# Fitting a minibinder to a β-barrel surface

How can one small protein suit both a greasy surface and a charged one? The target, an outer membrane protein beta-barrel domain-containing protein, presents strands bearing phenylalanine, isoleucine and valine alongside a region rich in lysine. A binder must cover the hydrophobic side chains while giving the polar groups suitable partners.

The target sequence is MKKLFFIAAAMLGVVSLSAQEKTTSSQFGIKSSVNMSSFNGKDIKDNDYKVGFSAGIYGHFPLTDQFAVQPEVNFTRMGGKYKDEVTEVGNATVKYKNKTTLDYIQVPVMFKYYPAASRFNVEAGPQFGFNMYASNKQQTSTYANNMVYTTEKKVDVKDDVKNFDFGVNFGLGYNVTDNINVGARYYMGLTKITENTDNGTQVGPDVKNHSFSFGVGYSF

The starting binder, 66 residues long, is VEIRDYPYPIANDKKADADWDDDPEVGEGGRYFREFLDEILDLLEEYLEENGQMTPGNRRFLERAR

Predicted structure:
């Protein structure tokens, strides 16, 4: 967490320096969003989306009436679900579920375009992510004799995922008021989630993150 | 490692699916989020004070968010 402090403090320092340089339109803000995330990869067939959340801070720096740059620091919970597998063993039905949860500190740097200097914007930008926590949860349900027997196993898999995540965001935004904005964003991960080792991958196939998010921000 | 066993009649497997879809906010990931939240609120407070933007509304927001 101390390194993430320095990143957040540096971003606040840039906002403060911009205010001292008499940019009256620069703003500091907070944001919160919900997301739906999963994994992409050639070894992935039938994934489901996992619901997650994000919260953080941003600086908003207008460059012109139509262009702005917006660095952010967000905590994001995301991940993915594998499709349920159903197997019959004798007279019993066995259902397998598997999901992975990934918590990141993310630093997107968004470039925003406001057509005709309107309240509407489109945005795109790189995003750097740092994994803070990773878990894999597996559930086995056995259906026999009018009963369900369920066992769950949750494993910390932090060592099996890469610390660093990189990708690109694309999004849309709307300034509801001078202080309140809403937006939708797609994150396309470009780096592998899994740690490559000489003994092979322990977490899963060669996959990358992706997510859809919808959020609200407040600029001070 | 957490292992939970709960027998249900087969007609009630919706309860098991609901528990599967819940991610508890409490836990290792939840702790990291709480630490992050506390720290961004401290940074926000410092920003608002340094820039003369600590209105009564902003102070109330910070108190409620903590």
């Amino acid at each position: 967490m101390k390194k993430l402090f320095f990143i957040a403090a540096a971003m606040l320092g840039v906002v403060s320096l911009s205010a001292q340089e008499k940019t009256t339109s620069s703003q500091f803000g907070i944001k919160s969003s919900v997301n739906m995330s999963s994994f992409n990869g050639k070894d992935i067939k039938d994934n489901d989306y996992k619901v997650g959340f994000s919260a953080g801070i941003y600086g908003h720096f207008p460059l012109t009436d139509q262009f702005a740059v917006q660095p952010e620091v967000n905590f994001t919970r995301m991940g993915g679900k594998y499709k349920d597998e159903v197997t019959e063993v004798g007279n019993a039905t066995v259902k397998y579920k598997n999901k992975t949860t990934l918590d990141y500190i993310q630093v997107p740097v968004m470039f925003k375009y406001y057509p005709a200097a309107s309240r509407f914007n489109v945005e795109a930008g790189p995003q750097f992510g740092f994994n803070m926590y990773a878990s894999n949860k597996q559930q086995t349900s056995t259906y026999a004799n009018n009963m369900v027997y369920t066992t769950e196993k949750k494993v910390d898999v932090k060592d099996d995922v890469k610390n660093f995540d990189f990708g690109v965001n694309f999004g849309l935004g709307y300034n509801v008021t001078d202080n309140i904005n809403v937006g939708a964003r797609y994150y396309m991960g470009l780096t592998k989630i899994t740690e490559n080792t000489d003994n092979g991958t322990q977490v899963g196939p060669d996959v990358k993150n992706h997510s859809f998010s919808f959020g609200v921000g407040y600029s001070f | 490692v957490e292992i939970r066993d709960y027998p249900y009649p087969i007609a009630n497997d919706k309860k098991a699916d609901a528990d599967w879809d819940d991610d508890p906010e409490v836990g290792e990931g939840g702790r990291y989020f709480r630490e992050f939240l506390d720290e961004i609120l401290d940074l926000l407070e410092e920003y608002l004070e340094e820039n003369g933007q600590m209105t009564p509304g902003n102070r109330r927001f910070l108190e409620r968010a903590r």

All structures and changes in binding described here are computed, not measured. Each mutant is made from the running best, initially the starting binder, and compared with it.

## E50L

What does leucine do in place of binder Glu50? It leaves predicted stability about the same and is not kept. In helix 2, the glutamate only grazes target Ser16 and the leucine only grazes target Gln20, so neither appears to contribute much.

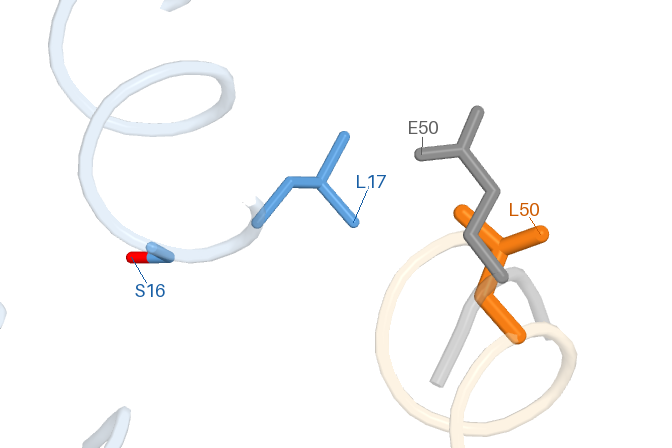
E50L is shown near target Ser16 and Leu17, with the old side chain gray, the new one orange and target residues blue. The close-ups each come from a single predicted structure, whose polar contacts are dashed; the discussion ignores those that don't recur across predictions.

## Y8T

What if Tyr8 in the binder's strand becomes threonine? No real change is predicted, and tyrosine stays. Both residues form a backbone-to-backbone hydrogen bond with target Val148, an interaction that does not require a ring.

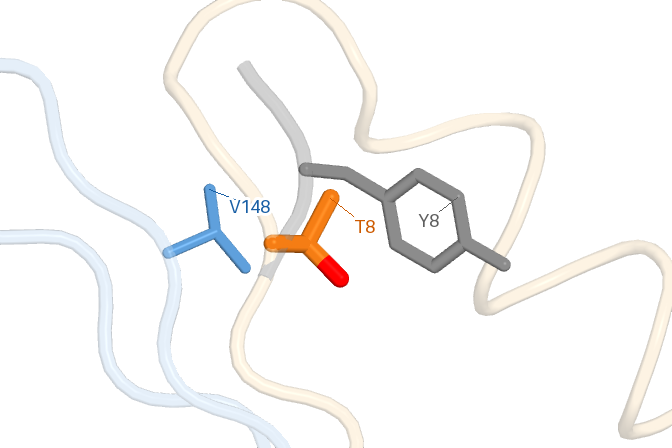
Y8T is shown beside target Val148.

## D5N/D17A

How does the binder fare with Asp5 changed to asparagine and Asp17 to alanine? The pair is predicted to destabilize the complex and is dropped. In the running best, strand residue Asp5 hydrogen-bonds to target Thr151, while Asp17 in helix 1 forms salt bridges with target Lys95 and Lys97. Losing negative charge near lysines is a plausible cost, but the mutant cannot be placed reliably, and neither mutation is tested alone.

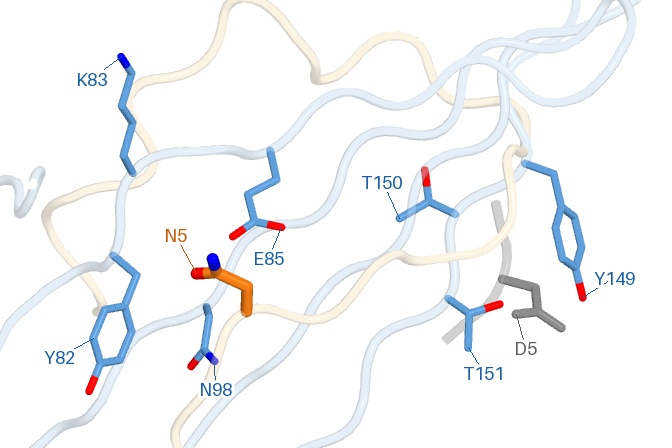
D5N is overlaid on the earlier pose, near target residues including Lys83, Tyr149 and Thr151.

## W20F

What follows when phenylalanine replaces Trp20 in binder helix 1? This is predicted to stabilize the complex greatly, and the mutant becomes the running best.

Like tryptophan, phenylalanine lies against target Lys97, Asn98, Lys99, Lys137 and Gln139 and makes a backbone hydrogen bond to Lys99. It loses contact with target Gln138 and adds a backbone hydrogen bond to target Glu152. Elsewhere, binder Glu2 gains a salt bridge to target Lys154, and binder Asp19 a backbone hydrogen bond to target Lys137, although helix 2 loses some packing. The smaller ring may fit better among the long lysine side chains, letting its neighbors settle.

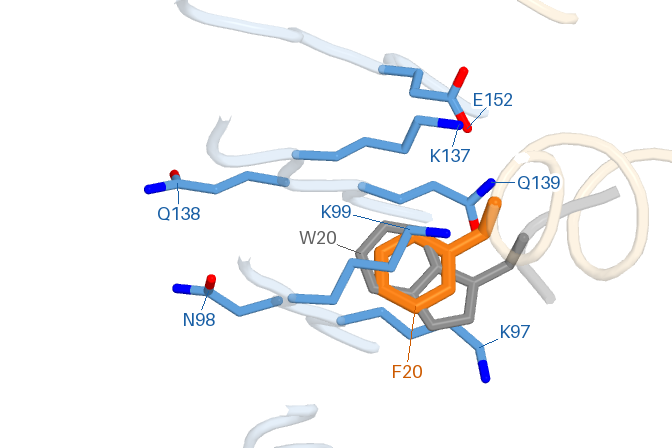
W20F is shown among target Lys97, Asn98, Lys99, Lys137, Gln138, Gln139 and Glu152.

## F33W

How does tryptophan compare with Phe33 in binder helix 2? A large destabilization is predicted, so phenylalanine stays. Its ring nestles against target Val73, Asn74, Phe75 and Ile105. The bulkier indole may not match this mostly hydrophobic patch, though the mutant yields no dependable binding geometry to confirm that.

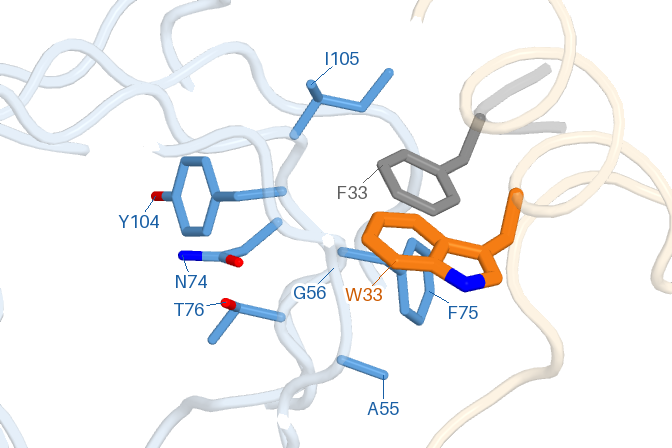
F33W is overlaid on the earlier pose, near target residues including Asn74, Phe75 and Ile105.

## N58F

What happens when Asn58 in binder helix 3 becomes phenylalanine? The mutation is predicted to destabilize the complex severely and is discarded. Asparagine hydrogen-bonds to target Ser26 and rests against it and Phe28. Phenylalanine keeps only the Phe28 contact, suggesting that hydrophobic bulk cannot replace a compact polar group here.

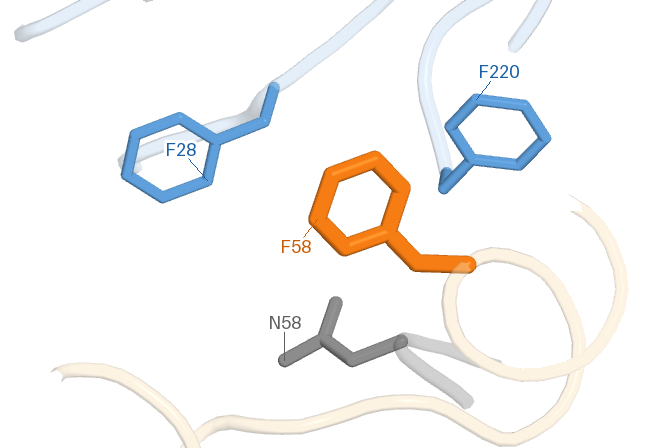
N58F is shown near target Phe28 and Phe220, with the old binder overlaid on the new pose.

## L43M

What does methionine do in place of Leu43 in binder helix 2? Predicted stability hardly moves, and leucine is retained. Methionine sits more fully against target Ala8 and Leu12, which leucine only brushes, but binder Tyr6 loses its packing with target Thr150. These shifts may offset each other.

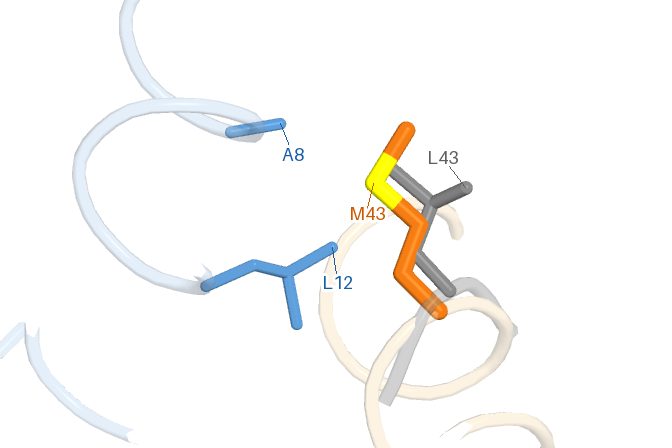
L43M is shown beside target Ala8 and Leu12.

## I10V

What if binder loop residue Ile10 is shortened to valine? The predicted effect is neutral, and isoleucine stays. It touches target Tyr143, Asn146 and Met147, whereas valine makes no consistent contact, so this packing seems to count for little.

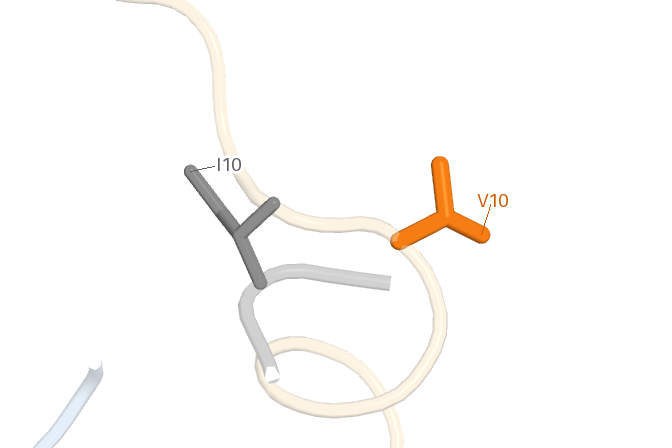
I10V is shown with the old binder overlaid on the new pose and no target residue close enough to draw.

## L37R

How does arginine fare in place of Leu37 in binder helix 2? It is predicted to destabilize the complex sharply and is rejected. Leucine presses against target Ile57, while arginine finds no lasting partner. A charged group probably suits this hydrophobic surface poorly, and packing gained elsewhere along the helix does not appear to compensate.

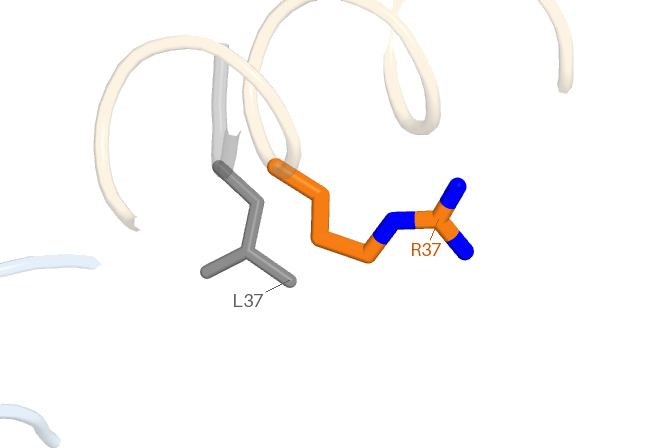
L37R is shown with the old binder overlaid on the new pose and no target residue within drawing range.

## N58A

What comes of changing binder Asn58 to alanine? The complex is predicted to be far less stable, so asparagine remains. The mutant's placement is uncertain, but a methyl group cannot supply the hydrogen bond to target Ser26. Since both a larger and a smaller nonpolar residue fare badly, the amide itself probably matters.

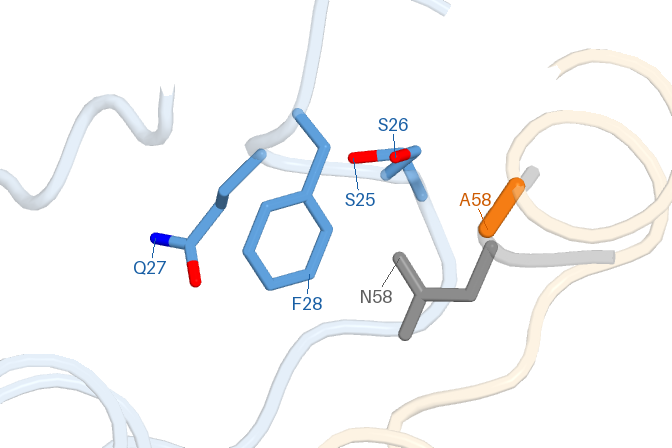
N58A is overlaid on the earlier pose beside target Ser25, Ser26, Gln27 and Phe28.

## E39K

What does reversing the charge of Glu39 in binder helix 2 do? Lysine is predicted to destabilize the complex strongly and is not kept. Glutamate merely skims target Met1; lysine contacts target Leu4, and binder Asp23 loses its packing with target Arg77. These modest changes do not explain so large an effect.

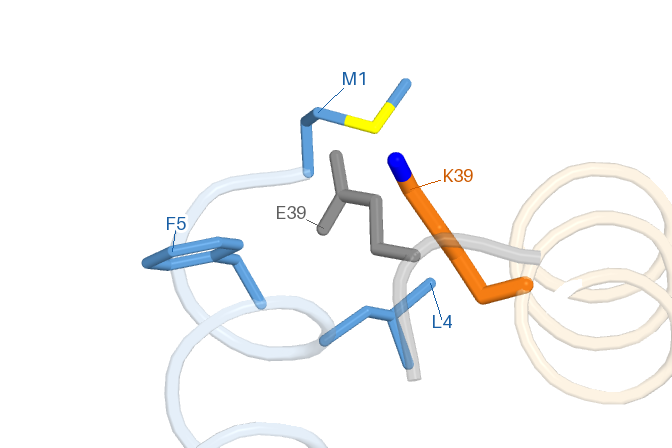
E39K is shown near target Met1, Leu4 and Phe5.

## F33I

How does isoleucine compare with binder Phe33? The prediction is a large loss of stability, and phenylalanine stays. Isoleucine still reaches target Phe75 and Ile105 but gives up Val73 and Asn74. Together with F33W, this suggests that the patch selects for the shape of a phenyl ring as well as for hydrophobicity.

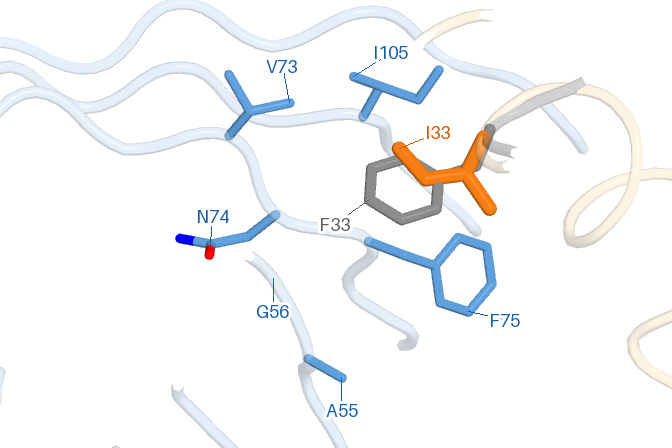
F33I is shown among target Ala55, Gly56, Val73, Asn74, Phe75 and Ile105.

## D22R

What if binder loop residue Asp22 becomes arginine? The mutation is predicted to stabilize the complex and joins W20F in the running best. Both residues make backbone hydrogen bonds to target Lys99 and Lys137, which may be why the acid is dispensable. Binder Leu48 gains contact with target Phe28, and binder Phe20 loses its bond to target Glu152, but the contacts give no clear reason for the gain.

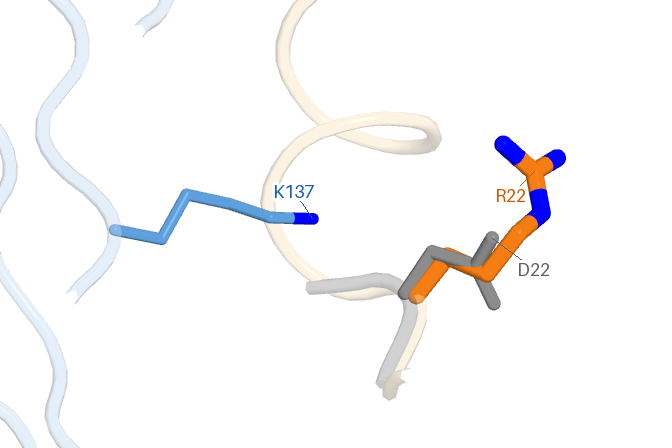
D22R is shown beside target Lys137.

## D23R

And what if the neighboring binder Asp23 becomes arginine? This is predicted to destabilize the complex greatly, so aspartate stays. Its side chain forms salt bridges with target Lys50 and Lys99 and lies against target Arg77. Arginine would presumably turn attraction into repulsion, although no trustworthy arrangement emerges for the mutant.

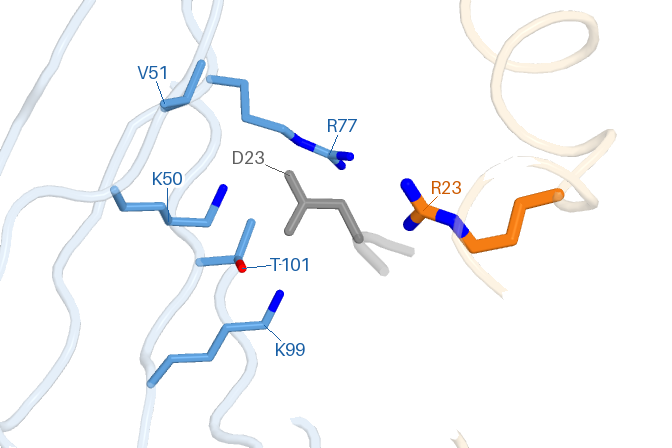
D23R is overlaid on the earlier pose, near target residues including Lys50, Arg77 and Lys99.

## G29S/R64A

What results from serine at binder Gly29 together with alanine at Arg64? The pair is predicted to stabilize the complex, and both enter the running best. In helix 2, glycine scarcely reaches target Phe75 and Met132, whereas serine hydrogen-bonds to target Asp103 and fits against it and Met132. In helix 3, position 64 contacts target Phe220 with either side chain. The new hydrogen bond is a plausible contributor, but the two mutations' effects cannot be separated.

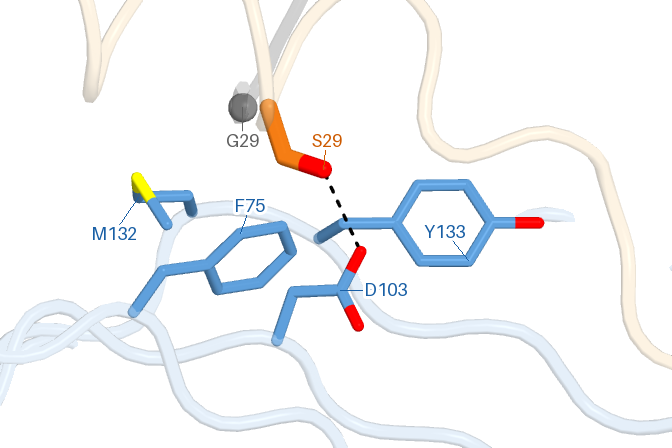
G29S is shown among target Phe75, Asp103, Met132 and Tyr133.

## V1E

What does glutamate do in place of the binder's terminal Val1? Predicted stability is essentially unchanged, and valine is kept. Valine leans on target Lys153, while glutamate forms no persistent contact despite its complementary charge, perhaps because the chain end is mobile.

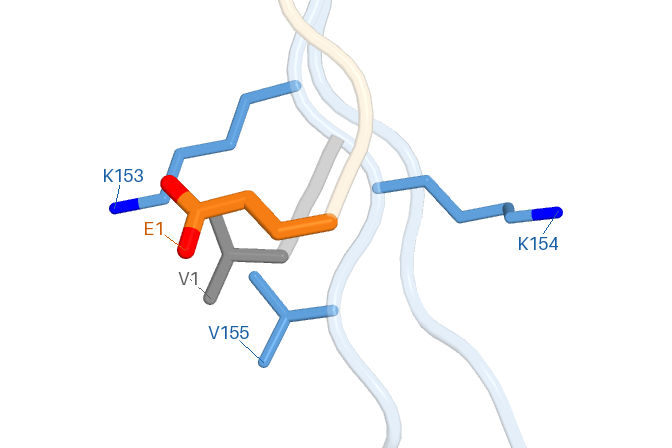
V1E is shown near target Lys153, Lys154 and Val155.

## I10V/G57N

How does valine at binder Ile10 combine with asparagine at Gly57? The pair is predicted neither to stabilize nor to destabilize the complex appreciably, and it is not adopted. Valine loses the contact that isoleucine now makes with target Val148. In helix 3, asparagine rests on target Phe220 and hydrogen-bonds to its backbone, where glycine makes only slight contact. The effects may cancel, or both may be small.

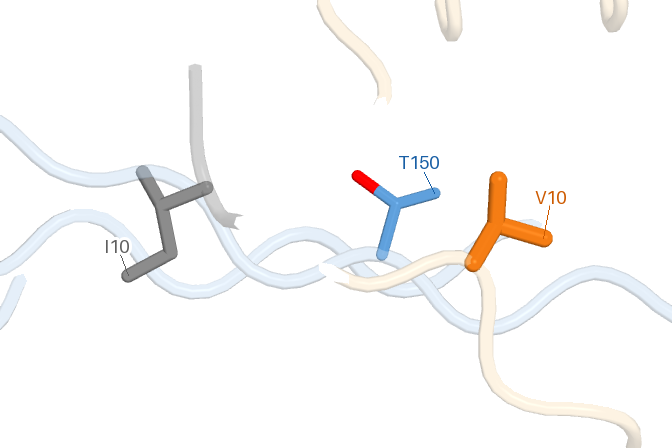
I10V is shown near target Thr150, with the old binder overlaid on the new pose.

## W20F/D22R/G29S/R64A

The best design overall carries these four mutations and is predicted to form a far more stable complex than the starting binder.

Its sequence is VEIRDYPYPIANDKKADADFDRDPEVGESGRYFREFLDEILDLLEEYLEENGQMTPGNRRFLEAAR

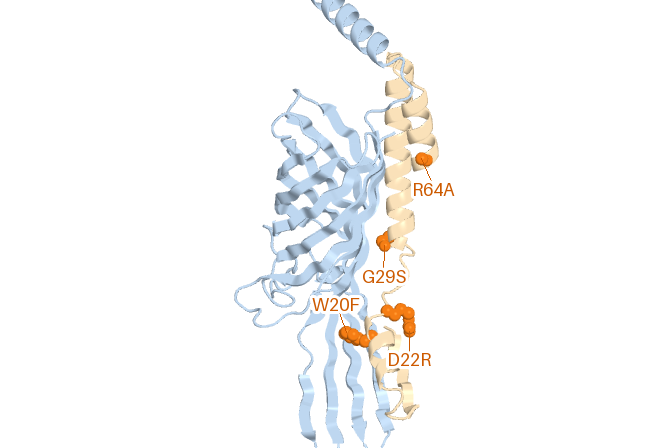
The whole final complex is shown with the target pale blue, the binder pale orange and the side chains that differ from the start as orange spheres.

Against the target's charged region, the predictions favor phenylalanine over tryptophan at binder position 20 and an acid at 23, facing target Lys50 and Lys99. They also favor retaining binder Asp5 and Asp17, judged only as a pair. Arginine is preferred to aspartate at binder position 22, which binds through its backbone. The binder's strand likewise pairs through its backbone, with target Thr150, Glu152 and Lys154.

Against the hydrophobic strands, the predictions favor binder Phe33 on target Val73, Phe75 and Ile105, and binder Leu37 on target Ile57. Binder Phe36 and Phe61, both untested, extend this packing. Small polar residues suit the margins: binder Asn58 beside target Phe28, although its Ser26 bond is absent from the final model, and binder Ser29 facing target Asp103, tested together with Ala64.

In the binder, the predictions argue against positive charge at 23, 37 or 39, tryptophan or isoleucine at 33, and nonpolar replacements at 58. The substitutions tried at 1, 8, 10, 43, 50 and 57 offer no clear predicted benefit.